Q: The target is a UBC core domain-containing protein from Bradyrhizobium.

Target sequence: MANANETPVPDPARGGEALERDLPLALKGRTLEEAGWCRIDALTLCVPLWSPSADFFLLRLQFHCYPEWPPSAQFVNPITKDYKLGDDDRWLPNIEAPHLRVHPNYNDQKRQLICNSTTLEFYDLRHSVEARHVWDPERHNFNHTLFTITEAMRLYYRGRQG

Starting binder: GLSEEFQNLFRKFLFEIAMSEDPGEPSEELEELIEELGELAEEGFDEYAEEMDDSKREQYIDMLEEVLEEFDLSEEDEEVLEEIIETLEDYL

Predicted structure:
Amino acid sequence: MANANETPVPDPARGGEALERDLPLALKGRTLEEAGWCRIDALTLCVPLWSPSADFFLLRLQFHCYPEWPPSAQFVNPITKDYKLGDDDRWLPNIEAPHLRVHPNYNDQKRQLICNSTTLEFYDLRHSVEARHVWDPERHNFNHTLFTITEAMRLYYRGRQG
Amino acid sequence: GLSEEFQNLFRKFLFEIAMSEDPGEPSEELEELIEELGELAEEGFDEYAEEMDDSKREQYIDMLEEVLEEFDLSEEDEEVLEEIIETLEDYL
């Protein structure tokens, strides 16, 4: 029988439906253009972010496991819209928050981790079963992910990683 | 520091880069922003480039060089970006 020690499982049809449901709520009457968000495809949303010193970053959210699990959250090269380990470190912020760090290559898995319970990678790469009160699809949506990352950037940004 | 005008314009430029689905067909919005960058460059960008620290100048240079490598811009637009890069390099 399945239990709480689960690995995220993709369900793109459900993810797309949940994004369609949740996006208007997060936009609060604005268009994507007015909010500054970019919908790349049915399962991908890109959000420009600026540090307090006006350094530009592009946050890519992907909804393949959403809403049962958080969106995937990755900082990417805005020119290629991808992240290449070792080559794109200038496009990763160094954020030294107690509740959020950006790891370019978590535990040598060649995967970026924005280490916070509102990101998919927190569960997919850490495999922790002891995280209480973490992602709850009945209480959380991707706007919690955005808010958490945005506030961490605003308060704890320490420059580019590369 | 940097002029708020340059920062806002560059911010919009990077946004249009990020919105592009086809680097081989740059959008009209991107071309307009490059033209605006060129106008700003002629109006005193030299002074702004001098006031940046080396780290920031290097960041802008790296970003612009990558855009030139990935996007199929017109010769005129490429010249604008190349002149901005050259100005930044003069102050390294």
């Amino acid at each position: 029988m399945a239990n709480a020690n689960e690995t995220p499982v993709p369900d793109p049809a459900r993810g797309g439906e949940a994004l369609e449901r949740d996006l208007p709520l997060a936009l609060k009457g604005r268009t994507l253009e007015e909010a500054g968000w970019c919908r790349i495809d049915a399962l991908t949303l890109c959000v420009p972010l600026w540090s307090p010193s006006a350094d530009f970053f592009l946050l890519r959210l992907q909804f393949h496991c959403y809403p049962e699990w958080p969106p995937s959250a990755q900082f990417v090269n805005p020119i290629t819209k991808d992240y290449k380990l070792g080559d794109d470190d200038r496009w990763l912020p160094n954020i030294e928050a107690p509740h959020l760090r950006v790891h370019p290559n978590y535990n040598d898995q060649k995967r970026q981790l924005i280490c916070n319970s509102t990101t998919l990678e927190f569960y997919d790469l850490r495999h922790s079963v002891e995280a209480r009160h973490v992602w709850d699809p009945e209480r959380h949506n991707f706007n919690h992910t955005l808010f958490t990352i945005t506030e961490a950037m605003r308060l704890y940004y320490r420059g580019r990683q590369g | 520091g940097l002029s708020e005008e340059f920062q806002n314009l560059f911010r919009k430029f990077l946004f249009e880069i990020a919105m592009s689905e086809d680097p081989g067909e740059p959008s009209e919005e991107l071309e307009e922003l490059i033209e605006e960058l060129g106008e700003l460059a002629e109006e005193g960008f030299d002074e702004y480039a001098e006031e940046m620290d080396d780290s920031k100048r290097e960041q802008y240079i790296d970003m612009l060089e990558e855009v030139l490598e990935e996007f199929d811009l017109s010769e005129e637009d490429e010249e604008v970006l190349e002149e901005i890069i050259e100005t930044l390099e003069d102050y390294l």

A: Every structure and every shift in binding here is a computed prediction, unconfirmed by measurement.

Q: Give a verdict on the binder substitutions S55→E + D62→K: tighter, looser, or the same binding?

A: Tighter, by prediction, so this mutant becomes the incumbent. Both sit in helix 4. Position 55 has no lasting target contact either way, and 62 rests against target R90 before and after. Binder F15 gains contact with target F56, and binder M63 with target R160, which may help, but neither substitution can be credited alone.

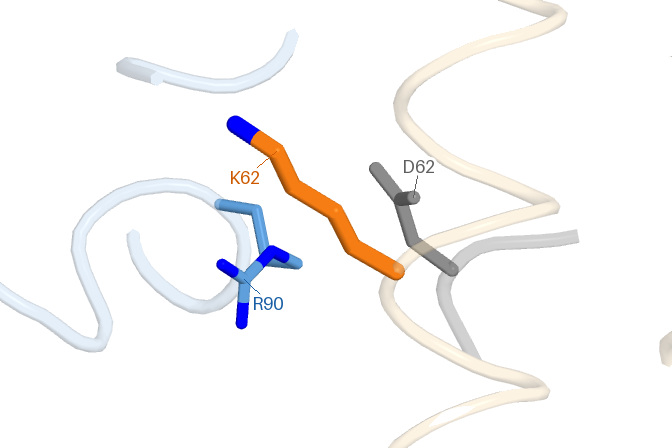
D62→K beside target R90, with the old side chain gray, the new one orange and the target blue. Dashes in these pictures mark polar contacts in a single prediction; the discussion ignores those that don't recur across predictions.

Q: R11→F + K56→M would impair recognition of the target. True?

A: True, predicted recognition suffers, and the incumbent stays. In helix 1, binder position 11 keeps target W50 and trades A54 for F56. Binder K56 loses its salt bridge to target D55, a plausible cost, though the two effects are not separated.

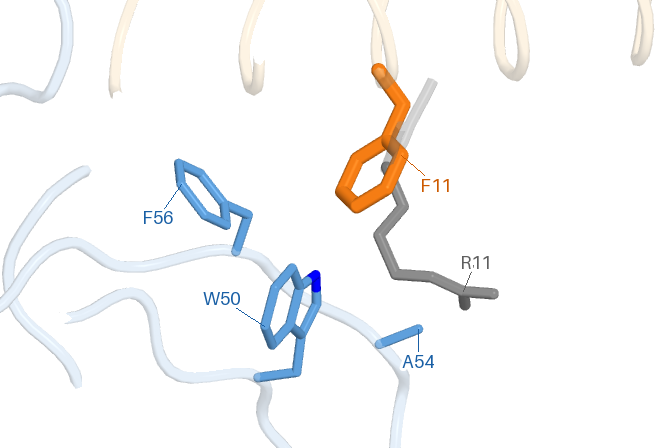
R11→F with target W50, A54 and F56.

Q: Is the F15→T mutant worse at binding than the incumbent?

A: Yes, it is predicted to be worse. The phenylalanine lies against target G36, P48, W50 and F56, whereas threonine only grazes that patch, probably being too small to cover it.

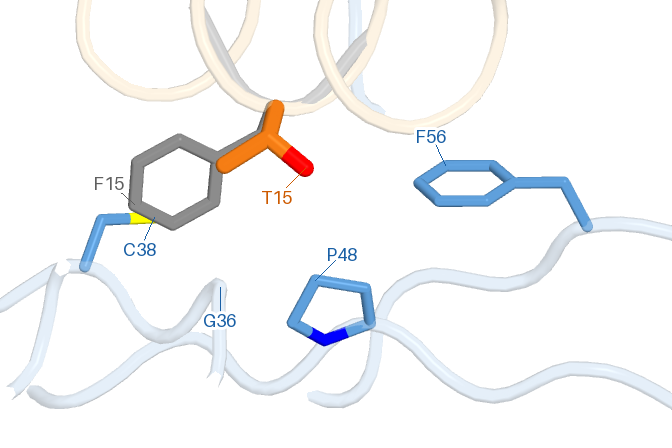
F15→T with target G36, C38, P48 and F56, the old binder overlaid on the new pose.

Q: Your verdict on Q59→Y: tighter, looser, or the same?

A: Tighter in the model, and it joins the incumbent. Glutamine touches target R160 and hydrogen-bonds to the backbone of target G162. Tyrosine instead lies against target R90, W91 and R160 and hydrogen-bonds to R160. Its ring likely suits the flat faces of arginine and tryptophan.

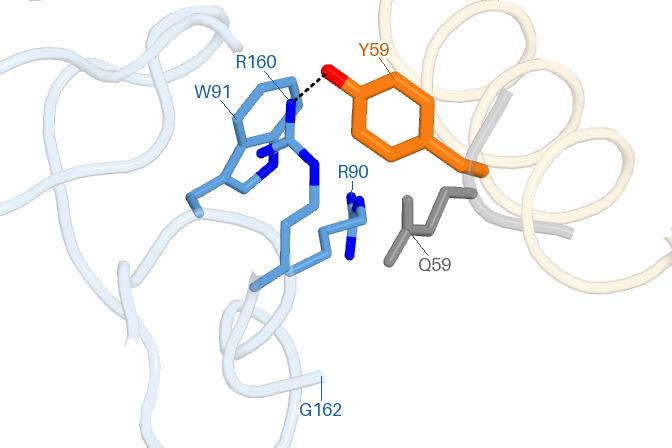
Q59→Y with target R90, W91, R160 and G162.

Q: I17→F + K62→I would impair recognition. True?

A: True, and severely: no reliable bound arrangement is predicted. In the incumbent, I17 meets target I79 and K62 meets target R90. Disturbing either could be responsible.

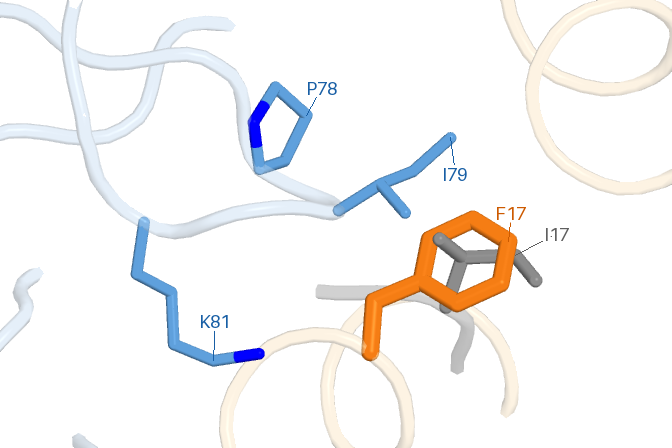
I17→F with target P78, I79 and K81.

Q: Does F15→Y + K62→R bind worse than the incumbent?

A: No, their predicted binding is comparable, and the incumbent stays. The tyrosine keeps target G36 and P48 but loses W50, while the arginine still meets target R90. Conserving the ring and the long charged chain seems sufficient.

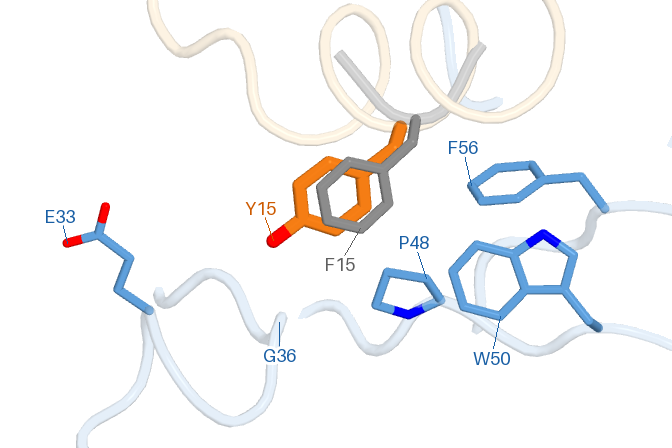
F15→Y with target G36, P48, W50 and F56.

Q: Is binding tighter, looser, or the same with A18→G?

A: Far looser, as computed. Binder A18, in helix 1, nestles against target F56 and L58, and its backbone hydrogen-bonds to target K81. Glycine yields no dependable complex, perhaps because losing the methyl group both removes packing and loosens the helix.

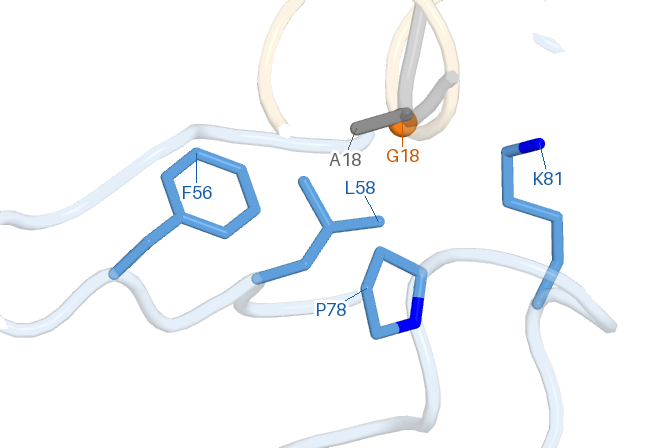
A18→G with target F56, L58, P78 and K81.

Q: F15→Y + A18→F would harm recognition. Is that so?

A: Yes, the predicted harm is large. Binder F18 keeps alanine's contacts and adds target C38, C46 and P48, but binder positions 15 and 19 both lose P48. The new ring at 18 may crowd its neighbours away, although it is not tested alone.

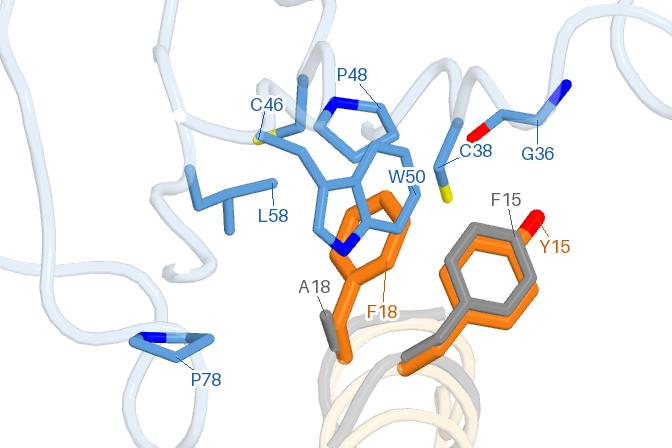
F15→Y + A18→F with target G36, C38, C46, P48 and L58.

Q: Is A18→E + E55→Q a worse binder than the incumbent?

A: Yes, far worse by prediction, with no trustworthy placement on the target. Binder E55 only brushes target G162, so the likelier culprit is a larger, charged residue where binder A18 faces the target's nonpolar F56 and L58. That remains an inference.

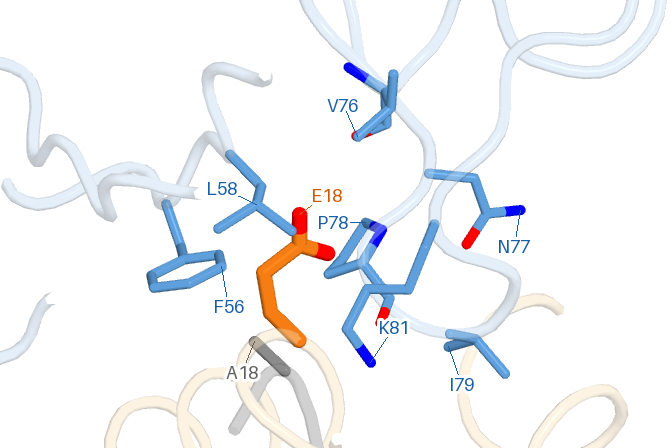
A18→E overlaid on the earlier pose, with target F56, L58, P78 and K81.

Q: Give a verdict on E55→K + E66→Q: tighter, looser, or the same?

A: About the same in the model, so neither is kept. Binder position 55 stays marginal. At 66, glutamine retains the hydrogen bond to target N77 and the contact with target I79. It gives up a salt bridge to target R90 but also escapes the like charge of target D88, and these may cancel.

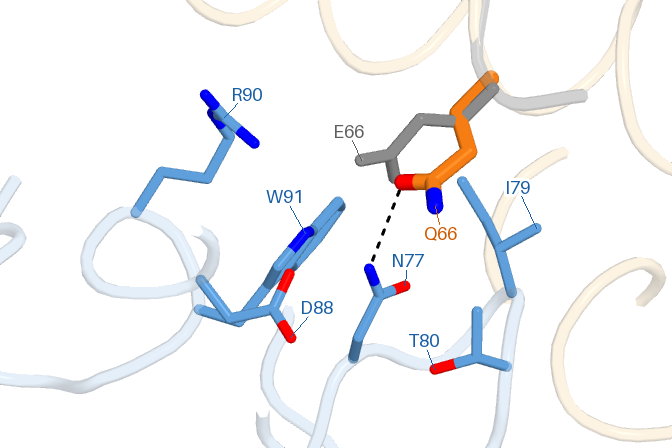
E66→Q with target N77, I79, D88 and R90.

Q: I17→T would impair recognition. True?

A: True, recognition is expected to weaken. Isoleucine presses against target I79, while threonine only skims target P78, I79 and K81. The smaller, more polar side chain probably makes a poorer hydrophobic partner.

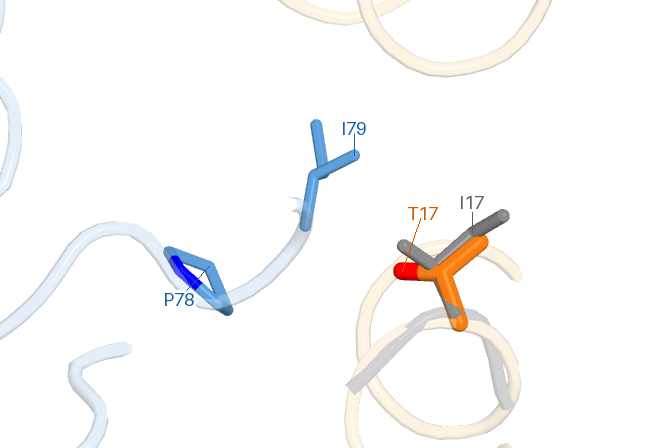
I17→T with target P78 and I79.

Q: Is R11→K + L14→K worse at binding than the incumbent?

A: Yes, it is computed to be much worse, with no convincing complex. In the incumbent, R11 lightly touches target W50, and L14 sits against target F56 and W91. A charge between those aromatics could be costly, but this pair cannot establish that.

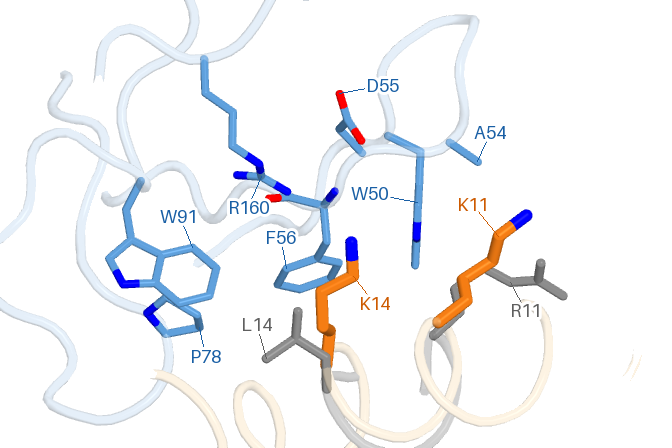
R11→K + L14→K overlaid on the earlier pose, with target W50, F56 and W91.

Q: And V67→L: tighter, looser, or the same?

A: Much looser, by prediction. The valine, in helix 4, rests on target I79. Leucine hardly meets it, and binder M63 loses target W91. The longer, differently branched chain may upset how the helix sits.

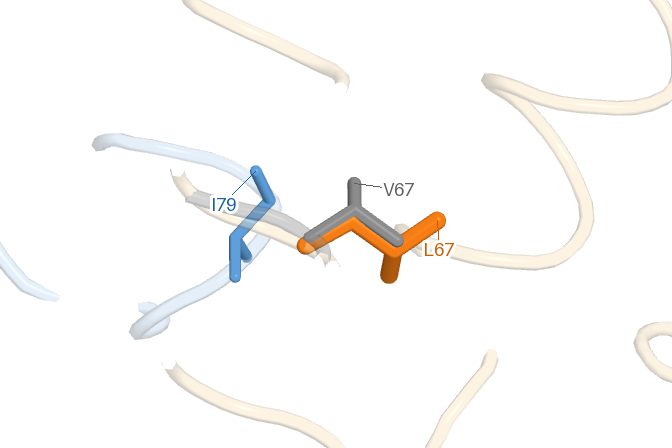
V67→L with target I79.

Q: L14→K alone would impair recognition. True?

A: True, predicted recognition falls sharply, and no reliable binding mode emerges. This substitution therefore does heavy damage without R11→K, presumably because target F56 and W91 need a nonpolar partner.

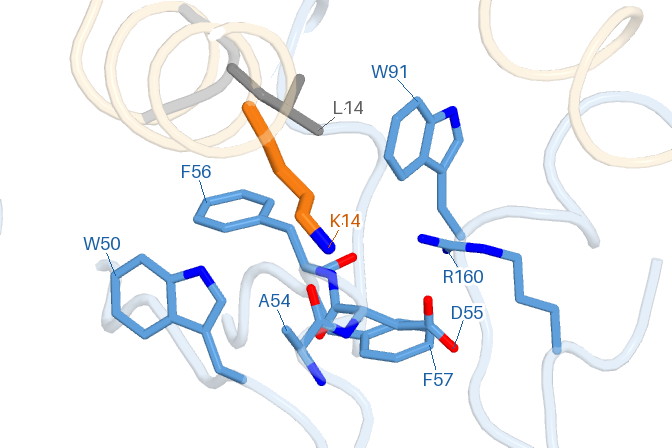
L14→K overlaid on the earlier pose, with target F56, W91 and R160.

Q: Does R11→A bind worse than the incumbent?

A: Yes, far worse as modelled. Arginine and alanine both only graze target W50, so local contacts do not explain it. Elsewhere, binder M19 loses target P48 and binder Y59 loses target R90, hinting at a wider shift.

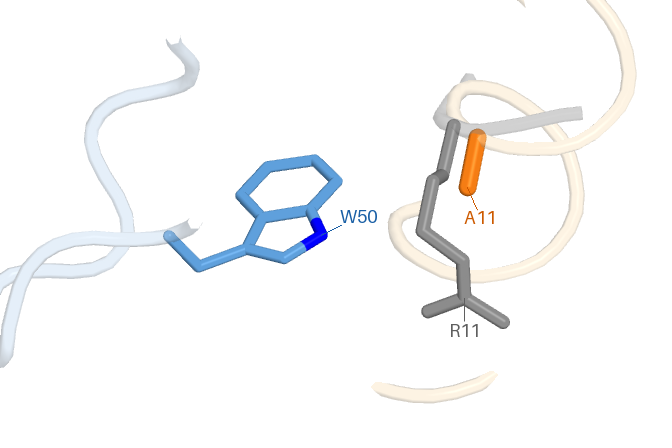
R11→A with target W50, the old binder overlaid on the new pose.

Q: Your verdict on E21→K + K56→Q: tighter, looser, or the same?

A: Tighter, by prediction, and both enter the incumbent. Binder E21, in a loop, has no lasting contact, whereas lysine reaches target C38 and hydrogen-bonds to the backbone of target R39. Binder position 56 has no stable contact before or after. The lysine is a plausible cause, but it is not isolated.

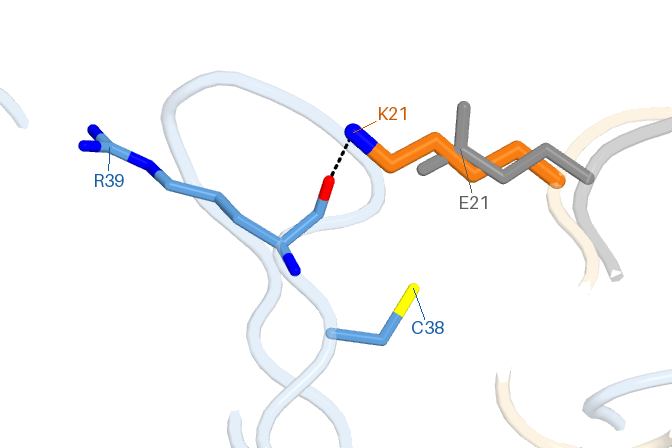
E21→K with target C38 and R39.

Q: Which design is best overall?

A: The one carrying E21→K + S55→E + K56→Q + Q59→Y + D62→K. It is predicted to bind far better than the start, with a confidently modelled interface.

Its sequence: GLSEEFQNLFRKFLFEIAMSKDPGEPSEELEELIEELGELAEEGFDEYAEEMDDEQREYYIKMLEEVLEEFDLSEEDEEVLEEIIETLEDYL

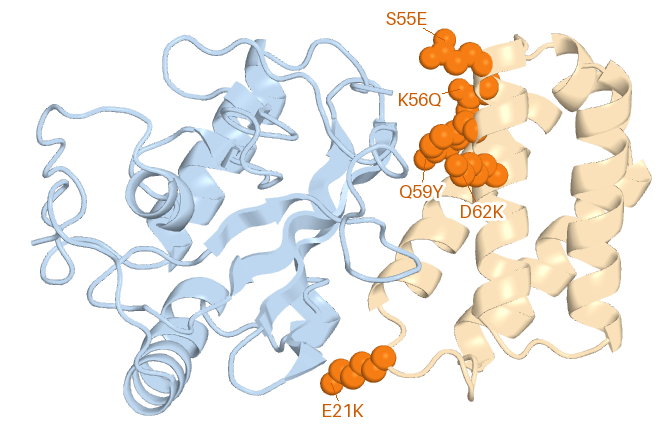
The final complex, with the target pale blue, the binder pale orange and side chains that differ from the start as orange spheres.

Q: What does this target want from a binder?

A: The predictions favor a closely fitted nonpolar face on helix 1: leucine at 14 against target F56 and W91, an aromatic ring at 15 over target G36 and P48, isoleucine at 17 on target I79, and alanine at 18 against target F56 and L58. Nearby binder backbone groups hydrogen-bond to target K81. Arginine is preferred at 11, for unclear reasons.

On helix 4, they favor tyrosine at 59 among target R90, W91 and R160, valine at 67 on target I79, and glutamate or glutamine at 66 to hydrogen-bond with target N77. Lysines at binder positions 21 and 62 belong to favorable pairs, without individual proof.

They argue against charge at binder position 14, small polar residues at 15 or 17, replacing alanine at 18, and even the modest step from valine to leucine at 67.